# Binding a HigA-Family Antidote Protein Around Its Phe4 Loop

## A phenylalanine in the front loop

Near the start of this target's chain, a phenylalanine sits in a loop with methionines, an aspartate and prolines for neighbours. The target is a bacterial addiction module antidote protein of the HigA family, the kind that neutralises a partner toxin. The binder is a small helical protein of 89 residues.

Target sequence: MQMFDPPHPGEILKEMYLKPLNISVTAFAENIGVRRATVSSLINKKSSITPMMAVRLGKALKTTPDLWLGLQMEYDLWQIKQETRNNKAIENINTLIA

Starting binder sequence: MSELEKQQEKRKKEAIKTLKKIFKKLSKIEKNADEETKEMYKEIEKALEELENKNFSEEELEEAVKEMSKAKNMKEFYLAITLFMKKNQ

In silico complex, binder last:
Amino acid sequence: MQMFDPPHPGEILKEMYLKPLNISVTAFAENIGVRRATVSSLINKKSSITPMMAVRLGKALKTTPDLWLGLQMEYDLWQIKQETRNNKAIENINTLIA
Amino acid sequence: MSELEKQQEKRKKEAIKTLKKIFKKLSKIEKNADEETKEMYKEIEKALEELENKNFSEEELEEAVKEMSKAKNMKEFYLAITLFMKKNQ
């Protein structure tokens, strides 16, 4: 199902997990074994969820890795859709399946 | 349908009704929505219809009510329902 204007997964991480748990960025980064800057970049929407990060988040937050990758995929597809709305390179691709 | 199943369906319908009430309450507080906010409202409405039409368990719907009741504004409601839908399908 394609979402309209889906939230960045970093926003979900910040607002739905870190804030309610009252965990600092520094403490969370230490718990999952990454640099503080890595978590900060993610919650500020400056970086994407990698598969390894999805695994770390899943362990720490008791979710599947698929949750985080799915959120990232929905966000990325929406961003591409906005960026390619009038893109000739995409519009020129022929549909090959009936 | 058994009497137990009828009670479960009633509780599921009440949970969905509660979620819709929360959404309506928040939408009244946030008048004068711009175009992006209106699109977010439409996405929330689609998610609520999906909750109503899919066979979520009573327990899943009660969790949804619990989480979305915490929302202080429409953005928080949107994040909560997005997370719920992704966690449960």
């Amino acid at each position: 199902m394609q979402m309209f204007d889906p939230p960045h997964p970093g926003e979900i991480l910040k607002e739905m997990y870190l804030k309610p748990l009252n965990i600092s960025v520094t403490a969370f980064a230490e718990n999952i074994g990454v640099r503080r800057a890595t978590v900060s970049s993610l919650i500020n929407k400056k970086s994407s969820i990698t598969p390894m990060m999805a695994v770390r988040l899943g362990k720490a937050l008791k979710t599947t890795p698929d949750l985080w990758l799915g959120l990232q995929m929905e966000y990325d597809l929406w961003q591409i859709k906005q960026e390619t709305r009038n893109n000739k390179a995409i519009e020129n691709i022929n549909t090959l399946i009936a | 349908m058994s009497e137990l199943e009828k009670q479960q369906e009633k509780r599921k319908k009440e949970a969905i009704k509660t979620l819709k009430k929360i959404f309506k309450k928040l939408s009244k507080i946030e008048k004068n929505a711009d175009e992006e906010t209106k699109e977010m409202y439409k996405e929330i409405e689609k998610a609520l219809e999906e909750l109503e039409n899919k066979n979520f368990s009573e327990e899943e719907l009660e969790e949804a009510v619990k989480e979305m009741s915490k929302a202080k504004n429409m953005k928080e409601f949107y994040l909560a329902i997005t997370l719920f839908m992704k966690k449960n399908q």

That phenylalanine is Phe4. Beside its loop lie two stretches of target helix, one running from Glu11 to Tyr17 and the other from Leu67 to Glu74. The binder meets this site with its helices 2 and 4. Structures and outcomes alike are computed, not measured, so experiments could disagree. Each mutant is compared with the running best, which at first is the starting design.

## Helix 4 against Pro7, Ile12 and Met16

Problem: What happens when E39L on binder helix 2 is combined with L79V on helix 4?

Solution: The double mutant is predicted to be very harmful, and the running best stays. Glu39 had rested on the target's Phe4, and Leu79 on Pro7, Glu11, Ile12, Glu15 and Met16. The mutant has no reliably predicted placement. Valine may be too small to replace Leu79, but the pair cannot be separated.

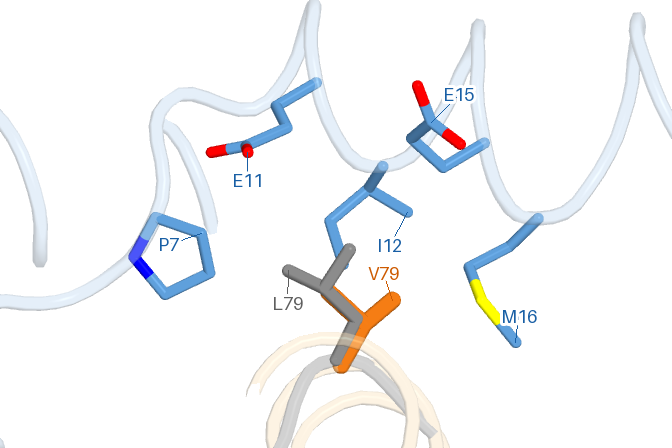
L79V, laid onto the earlier design's pose, with target residues Pro7, Glu11, Ile12, Glu15 and Met16; old side chain gray, new one orange, target blue. Here and below, any dashes link polar atoms that lie close in one sampled model; the description keeps to bonds found in a majority of the models.

Problem: Can Met85, on helix 4, become leucine through M85L?

Solution: This substitution scores far below the running best, which is kept. Met85 had no steady contact with the target, and the mutant's binding pose is not predicted with confidence. The contacts do not explain the drop.

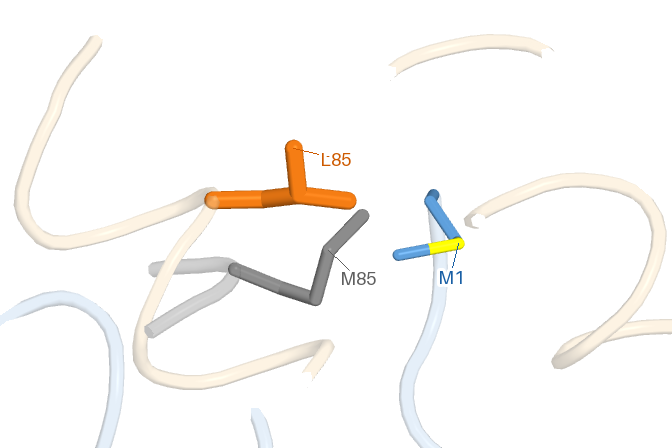
M85L, with the target's Met1.

Problem: Does Thr82, also on helix 4, need more than a methyl group? T82A asks.

Solution: T82A is predicted to be severely damaging and is not carried forward. Thr82 had packed against the target's Met3 and Pro7; with alanine, the model finds no dependable pose. A likely reason is that alanine is smaller and offers less surface to those two residues.

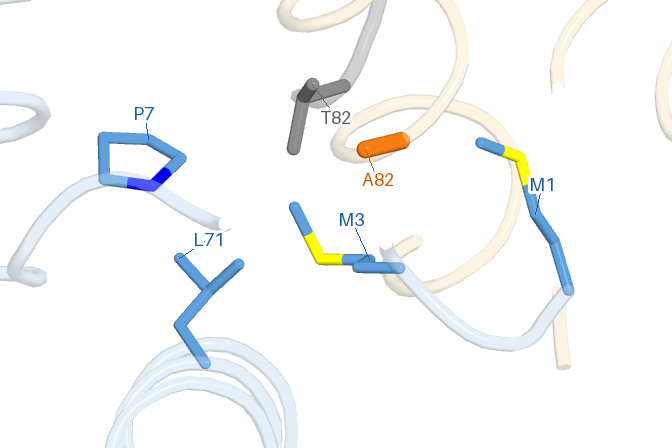
T82A, with target residues Met1, Met3, Pro7 and Leu71.

Problem: Would a large aromatic side chain work at helix 4 position 79, as in L79Y?

Solution: It falls far below the running best, so Leu79 remains. The leucine had touched Pro7, Glu11, Ile12, Glu15 and Met16, and no trustworthy arrangement replaces that set. Tyrosine is probably too bulky for the space leucine fills.

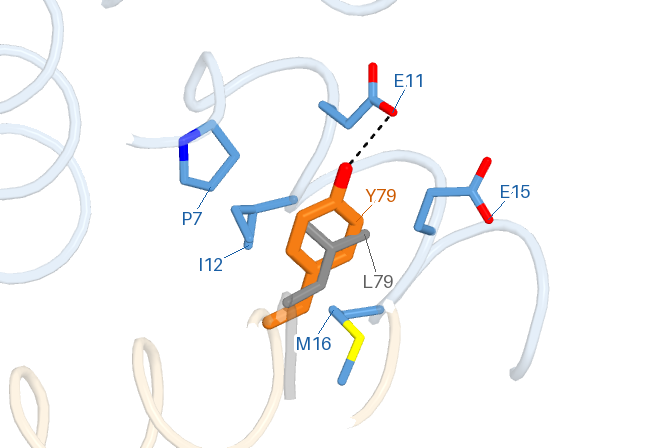
L79Y, with target residues Pro7, Glu11, Ile12, Glu15 and Met16.

Problem: One helical turn on, can position 83 carry a positive charge, as in L83K?

Solution: L83K is predicted to be strongly harmful, and the running best is unchanged. Leu83 had packed on the target's Ile12, Met16, Tyr17 and Leu67, while the lysine mutant is left without a confident pose. A charged side chain is probably a poor match for such a largely greasy surface.

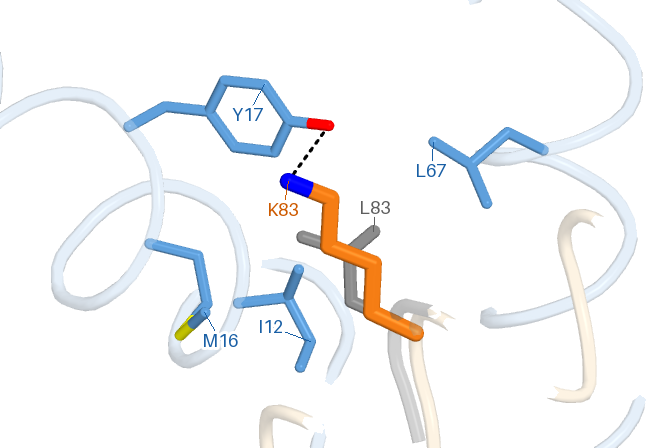
L83K, with target residues Ile12, Met16, Tyr17 and Leu67.

Problem: What if position 83 stays greasy but gets shorter, through L83V?

Solution: The mutant scores below the running best, by a plain margin rather than a large one, and is dropped. Again the contacts to Ile12, Met16, Tyr17 and Leu67 give way to an uncertain pose. Valine has one carbon fewer than leucine, which may leave this surface underfilled.

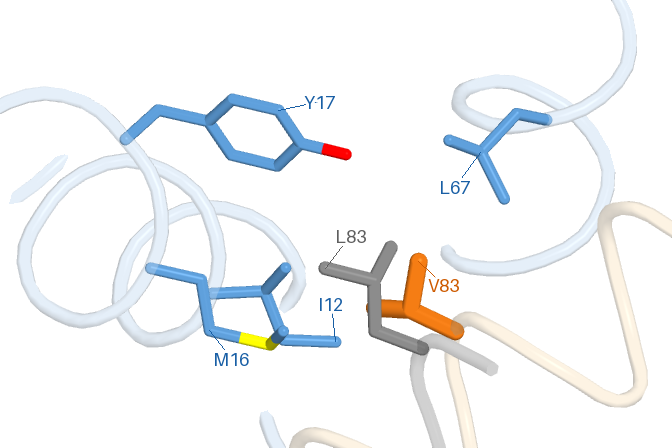
L83V, with target residues Ile12, Met16, Tyr17 and Leu67.

## Helix 2 at Phe4, helix 4 at Glu11 and Glu15

Problem: Does Glu43, on binder helix 2, need its length and charge? E43S removes both.

Solution: E43S is predicted to be advantageous and becomes the new running best. Glu43 had packed on Met3 and Phe4 and hydrogen-bonded to the backbone of Phe4. Ser43 keeps the hydrogen bond and the Phe4 contact but gives up Met3, while the binder's Lys42 now also packs on Phe4. Perhaps a small, uncharged polar group simply suits this spot better.

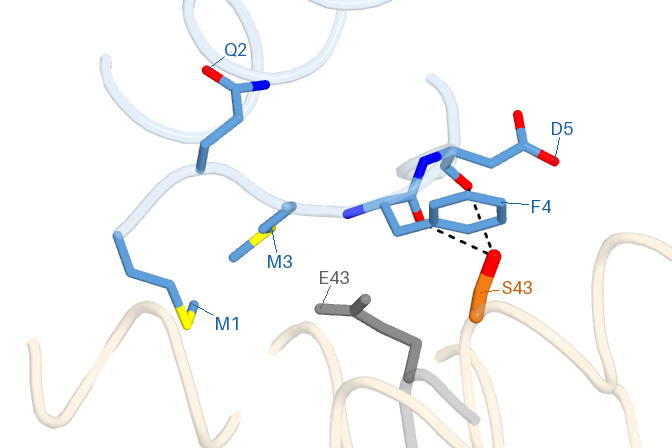
E43S, with target residues Met1, Gln2, Met3, Phe4 and Asp5.

Problem: With Ser43 in place, can position 79 on helix 4 take an acid, as in L79E?

Solution: L79E lands far below the running best and is discarded. Leu79's contacts with Pro7, Glu11, Ile12, Glu15 and Met16 are replaced by no confident pose. The new negative charge would probably be repelled by Glu11 and Glu15, besides facing greasy neighbours.

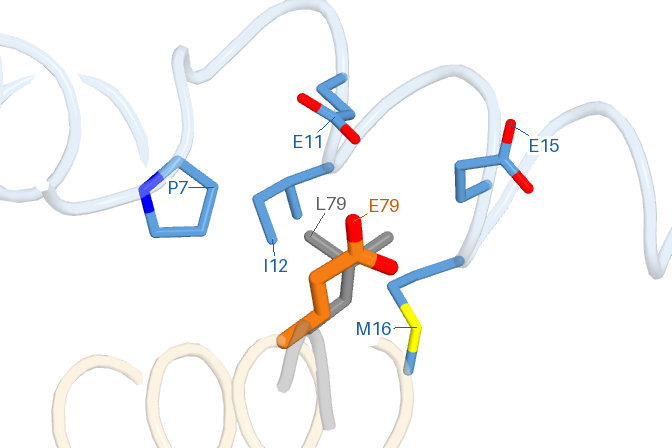
L79E, with target residues Pro7, Glu11, Ile12, Glu15 and Met16.

## Helix 4 beside Leu71 and Glu74

Problem: Can Lys86, near the end of helix 4, be exchanged for proline by K86P?

Solution: K86P is predicted to be highly damaging, so the lysine stays. Lys86 had packed on the target's Met3, Leu67, Gly70 and Leu71 and formed a salt bridge with Glu74. The mutant has no well-defined pose, plausibly because proline disrupts helices.

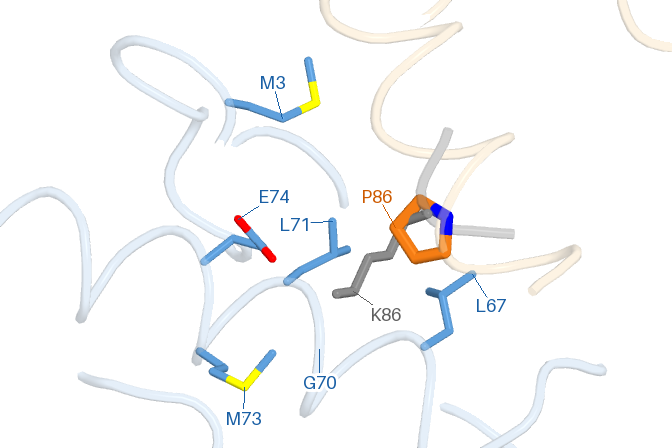
K86P, with target residues Met3, Leu67, Gly70, Leu71, Met73 and Glu74.

Problem: What if Lys86 becomes a greasy side chain of middling size, through K86L?

Solution: K86L is predicted to be harmless, about level with the running best, and is not adopted. Leu86 still packs on Met3, Gly70 and Leu71 but loses Leu67 and the salt bridge with Glu74, while the binder's Gln89 gains Met1. Greasy contact may roughly make up for the lost charge pairing.

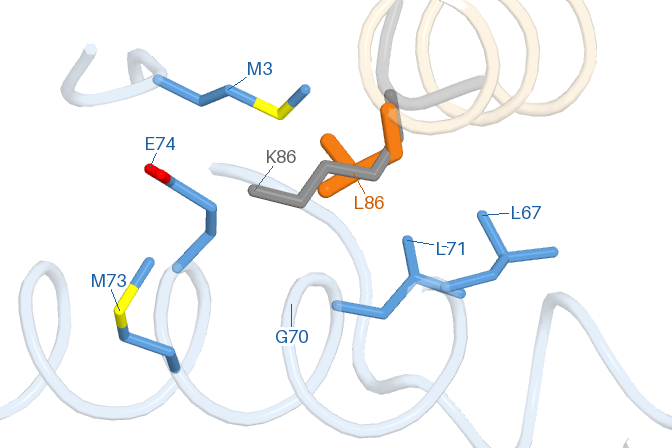
K86L, with target residues Met3, Leu67, Gly70, Leu71, Met73 and Glu74.

Problem: And if position 86 is cut back to a methyl group, with K86A?

Solution: K86A is predicted to be helpful and joins Ser43 in the running best. Ala86 touches only Leu71, so the salt bridge with Glu74 and most of the packing are gone. Elsewhere, the binder's Thr82 adds contact with Ile12. That one gain hardly accounts for the improvement, though the long lysine is evidently not required by the model.

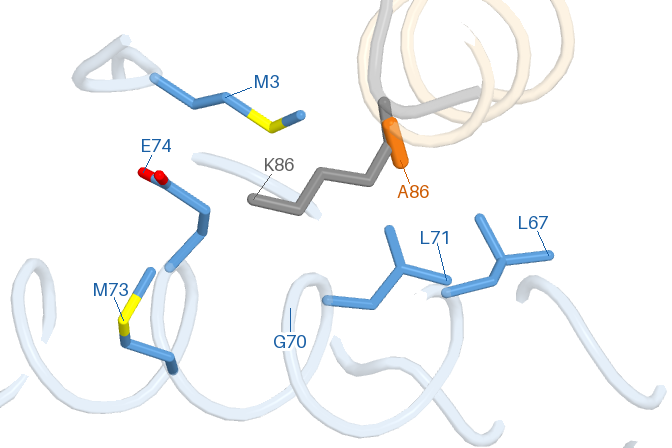
K86A, with target residues Met3, Leu67, Gly70, Leu71, Met73 and Glu74.

## Helix 2 and helix 4 around Met1 and Asp5

Problem: Does it matter if Glu50, on helix 2, is shortened by E50D?

Solution: E50D scores level with the running best and is left out. Glu50 had packed on the target's Met1; Asp50 makes only a marginal contact with Gln2. The shorter side chain probably cannot keep the Met1 contact, which seems to count for little.

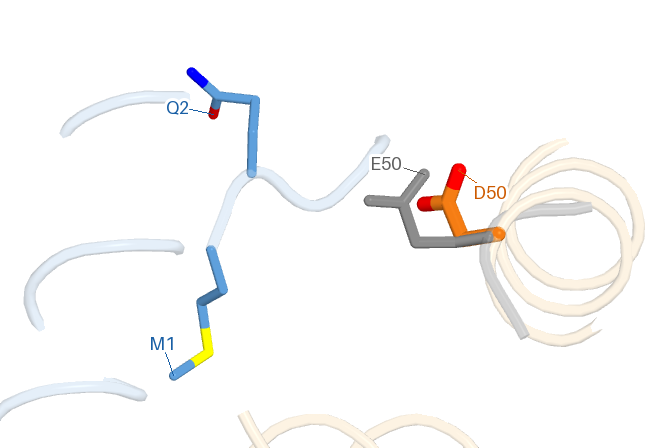
E50D, with target residues Met1 and Gln2.

Problem: What do two arginines do together, one on helix 2 and one on helix 4, in E39R + Y78R?

Solution: The pair is predicted to be beneficial and is carried forward, joining Ser43 and Ala86. Glu39 had placed a like charge near the target's Asp5; Arg39 lies only loosely against it. Arg78 keeps what Tyr78 had, a hydrogen bond to the backbone of Asp5 and packing on Pro7. The binder's Lys75 also gains packing and a salt bridge with Glu15. More positive charge probably suits this acidic area, but neither arginine can be credited alone.

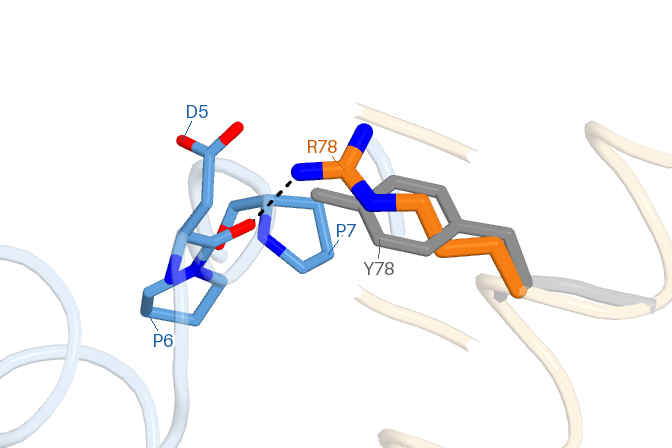
Y78R, with target residues Asp5, Pro6 and Pro7.

## Helix 4 from Met3 to the chain's end

Problem: Is T82A any different in this changed background?

Solution: It still scores below the running best, plainly but not hugely, and Thr82 stays. Ala82 holds on to Met3 and Pro7 but loses Ile12. New contacts appear from the binder's Lys54 and Phe56 to Met1, and from Met85 to Met3, without rescuing the prediction. Alanine's smaller size is again the likely problem.

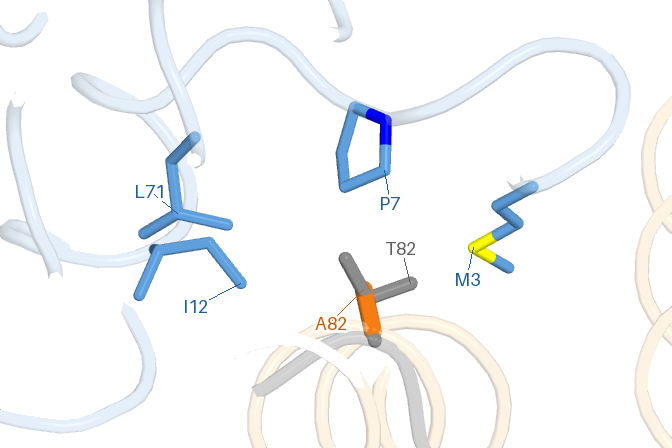
T82A in the later background, with target residues Met3, Pro7, Ile12 and Leu71.

Problem: Can helix 4 take R78K + A86P together?

Solution: The double mutant is predicted to be extremely harmful and is rejected. Lys78 keeps the hydrogen bond to the backbone of Asp5 and adds a salt bridge with Asp5 and packing on Met3, but loses Pro7. Pro86 trades Leu71 for a faint contact with Met1. Arg39 gains packing on Asp5, and Lys87 loses Leu67. Proline in a helix is the likelier culprit, though the two substitutions are not tested apart.

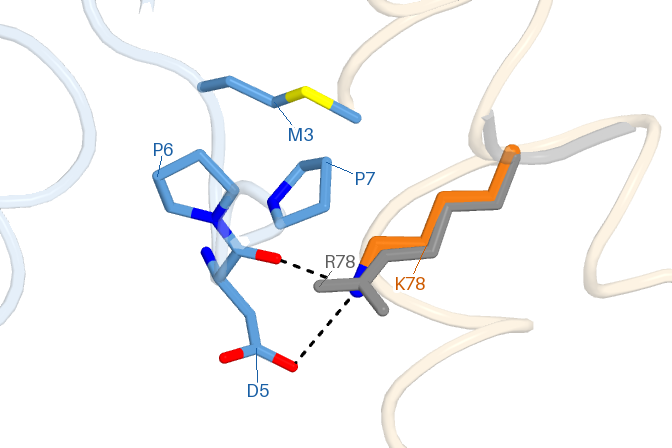
R78K, with target residues Met3, Asp5, Pro6 and Pro7.

Problem: Can a branched side chain stand in for Leu83, through L83I?

Solution: L83I is predicted to be tolerated, with no clear change, and the leucine is kept. Ile83 holds Met16 and gains Ile12 but lets go of Tyr17 and Leu67; the binder's Met85 picks up Met3. Isoleucine has as many carbons as leucine, which may be why the swap is neutral.

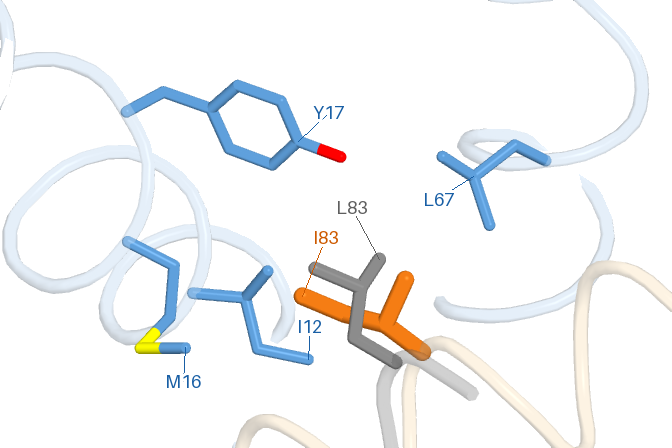
L83I, with target residues Ile12, Met16, Tyr17 and Leu67.

Problem: Does Gln89, in the loop ending the binder, benefit from a positive charge in Q89R?

Solution: Q89R comes out even with the running best and is not taken up. Gln89 had only brushed Glu74, and Arg89 only brushes Met1. With so little contact either way, a neutral result is unsurprising.

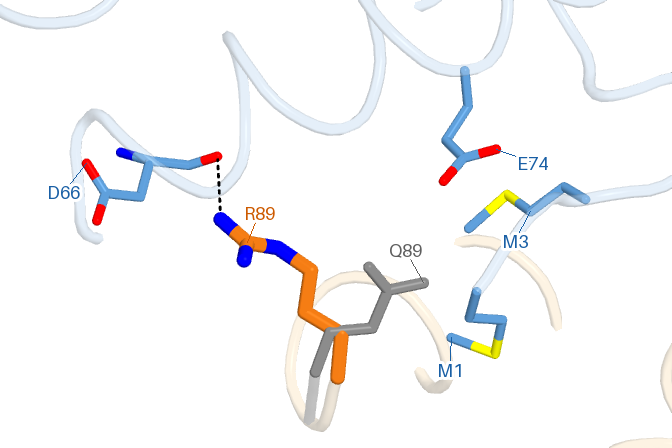
Q89R, with target residues Met1, Met3, Asp66 and Glu74.

## The whole interface

The best design overall carries E43S, K86A, E39R and Y78R, and is predicted to be far better than the starting design. Its interface is modelled with confidence, though whether it binds in reality is unknown.

Final binder sequence: MSELEKQQEKRKKEAIKTLKKIFKKLSKIEKNADEETKRMYKSIEKALEELENKNFSEEELEEAVKEMSKAKNMKEFRLAITLFMAKNQ

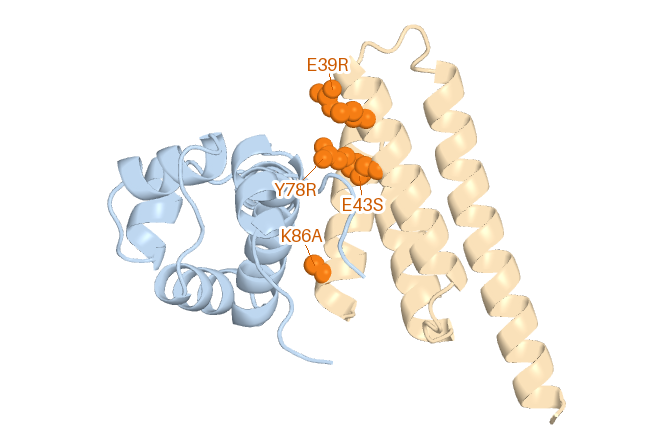
The whole final complex, target pale blue and binder pale orange, with the side chains that differ from the start as orange spheres.

## What this target wants from a binder

The predictions favor a greasy core on helix 4. Position 79 wants leucine: tyrosine and glutamate both fare far worse, as does valine, though that was tested only alongside E39L. Position 83 accepts leucine or isoleucine, while valine is too little and lysine much worse. Position 82 favors threonine over alanine in both backgrounds tried.

Around that core, charge and size matter. Near Asp5, Glu11 and Glu15, the predictions favor positive side chains: Arg39 and Arg78 help as a pair, with their separate shares unknown, and Lys75 forms salt bridges with both glutamates, though it was never varied. Facing Phe4, serine at position 43 is preferred to glutamate. At position 86, alanine beats lysine, and leucine merely equals it.

What to avoid is proline at position 86, charge at positions 79 and 83, and leucine at position 85, which is predicted to hurt for reasons the contacts do not show. Positions 50 and 89 look forgiving, on the evidence of one substitution each.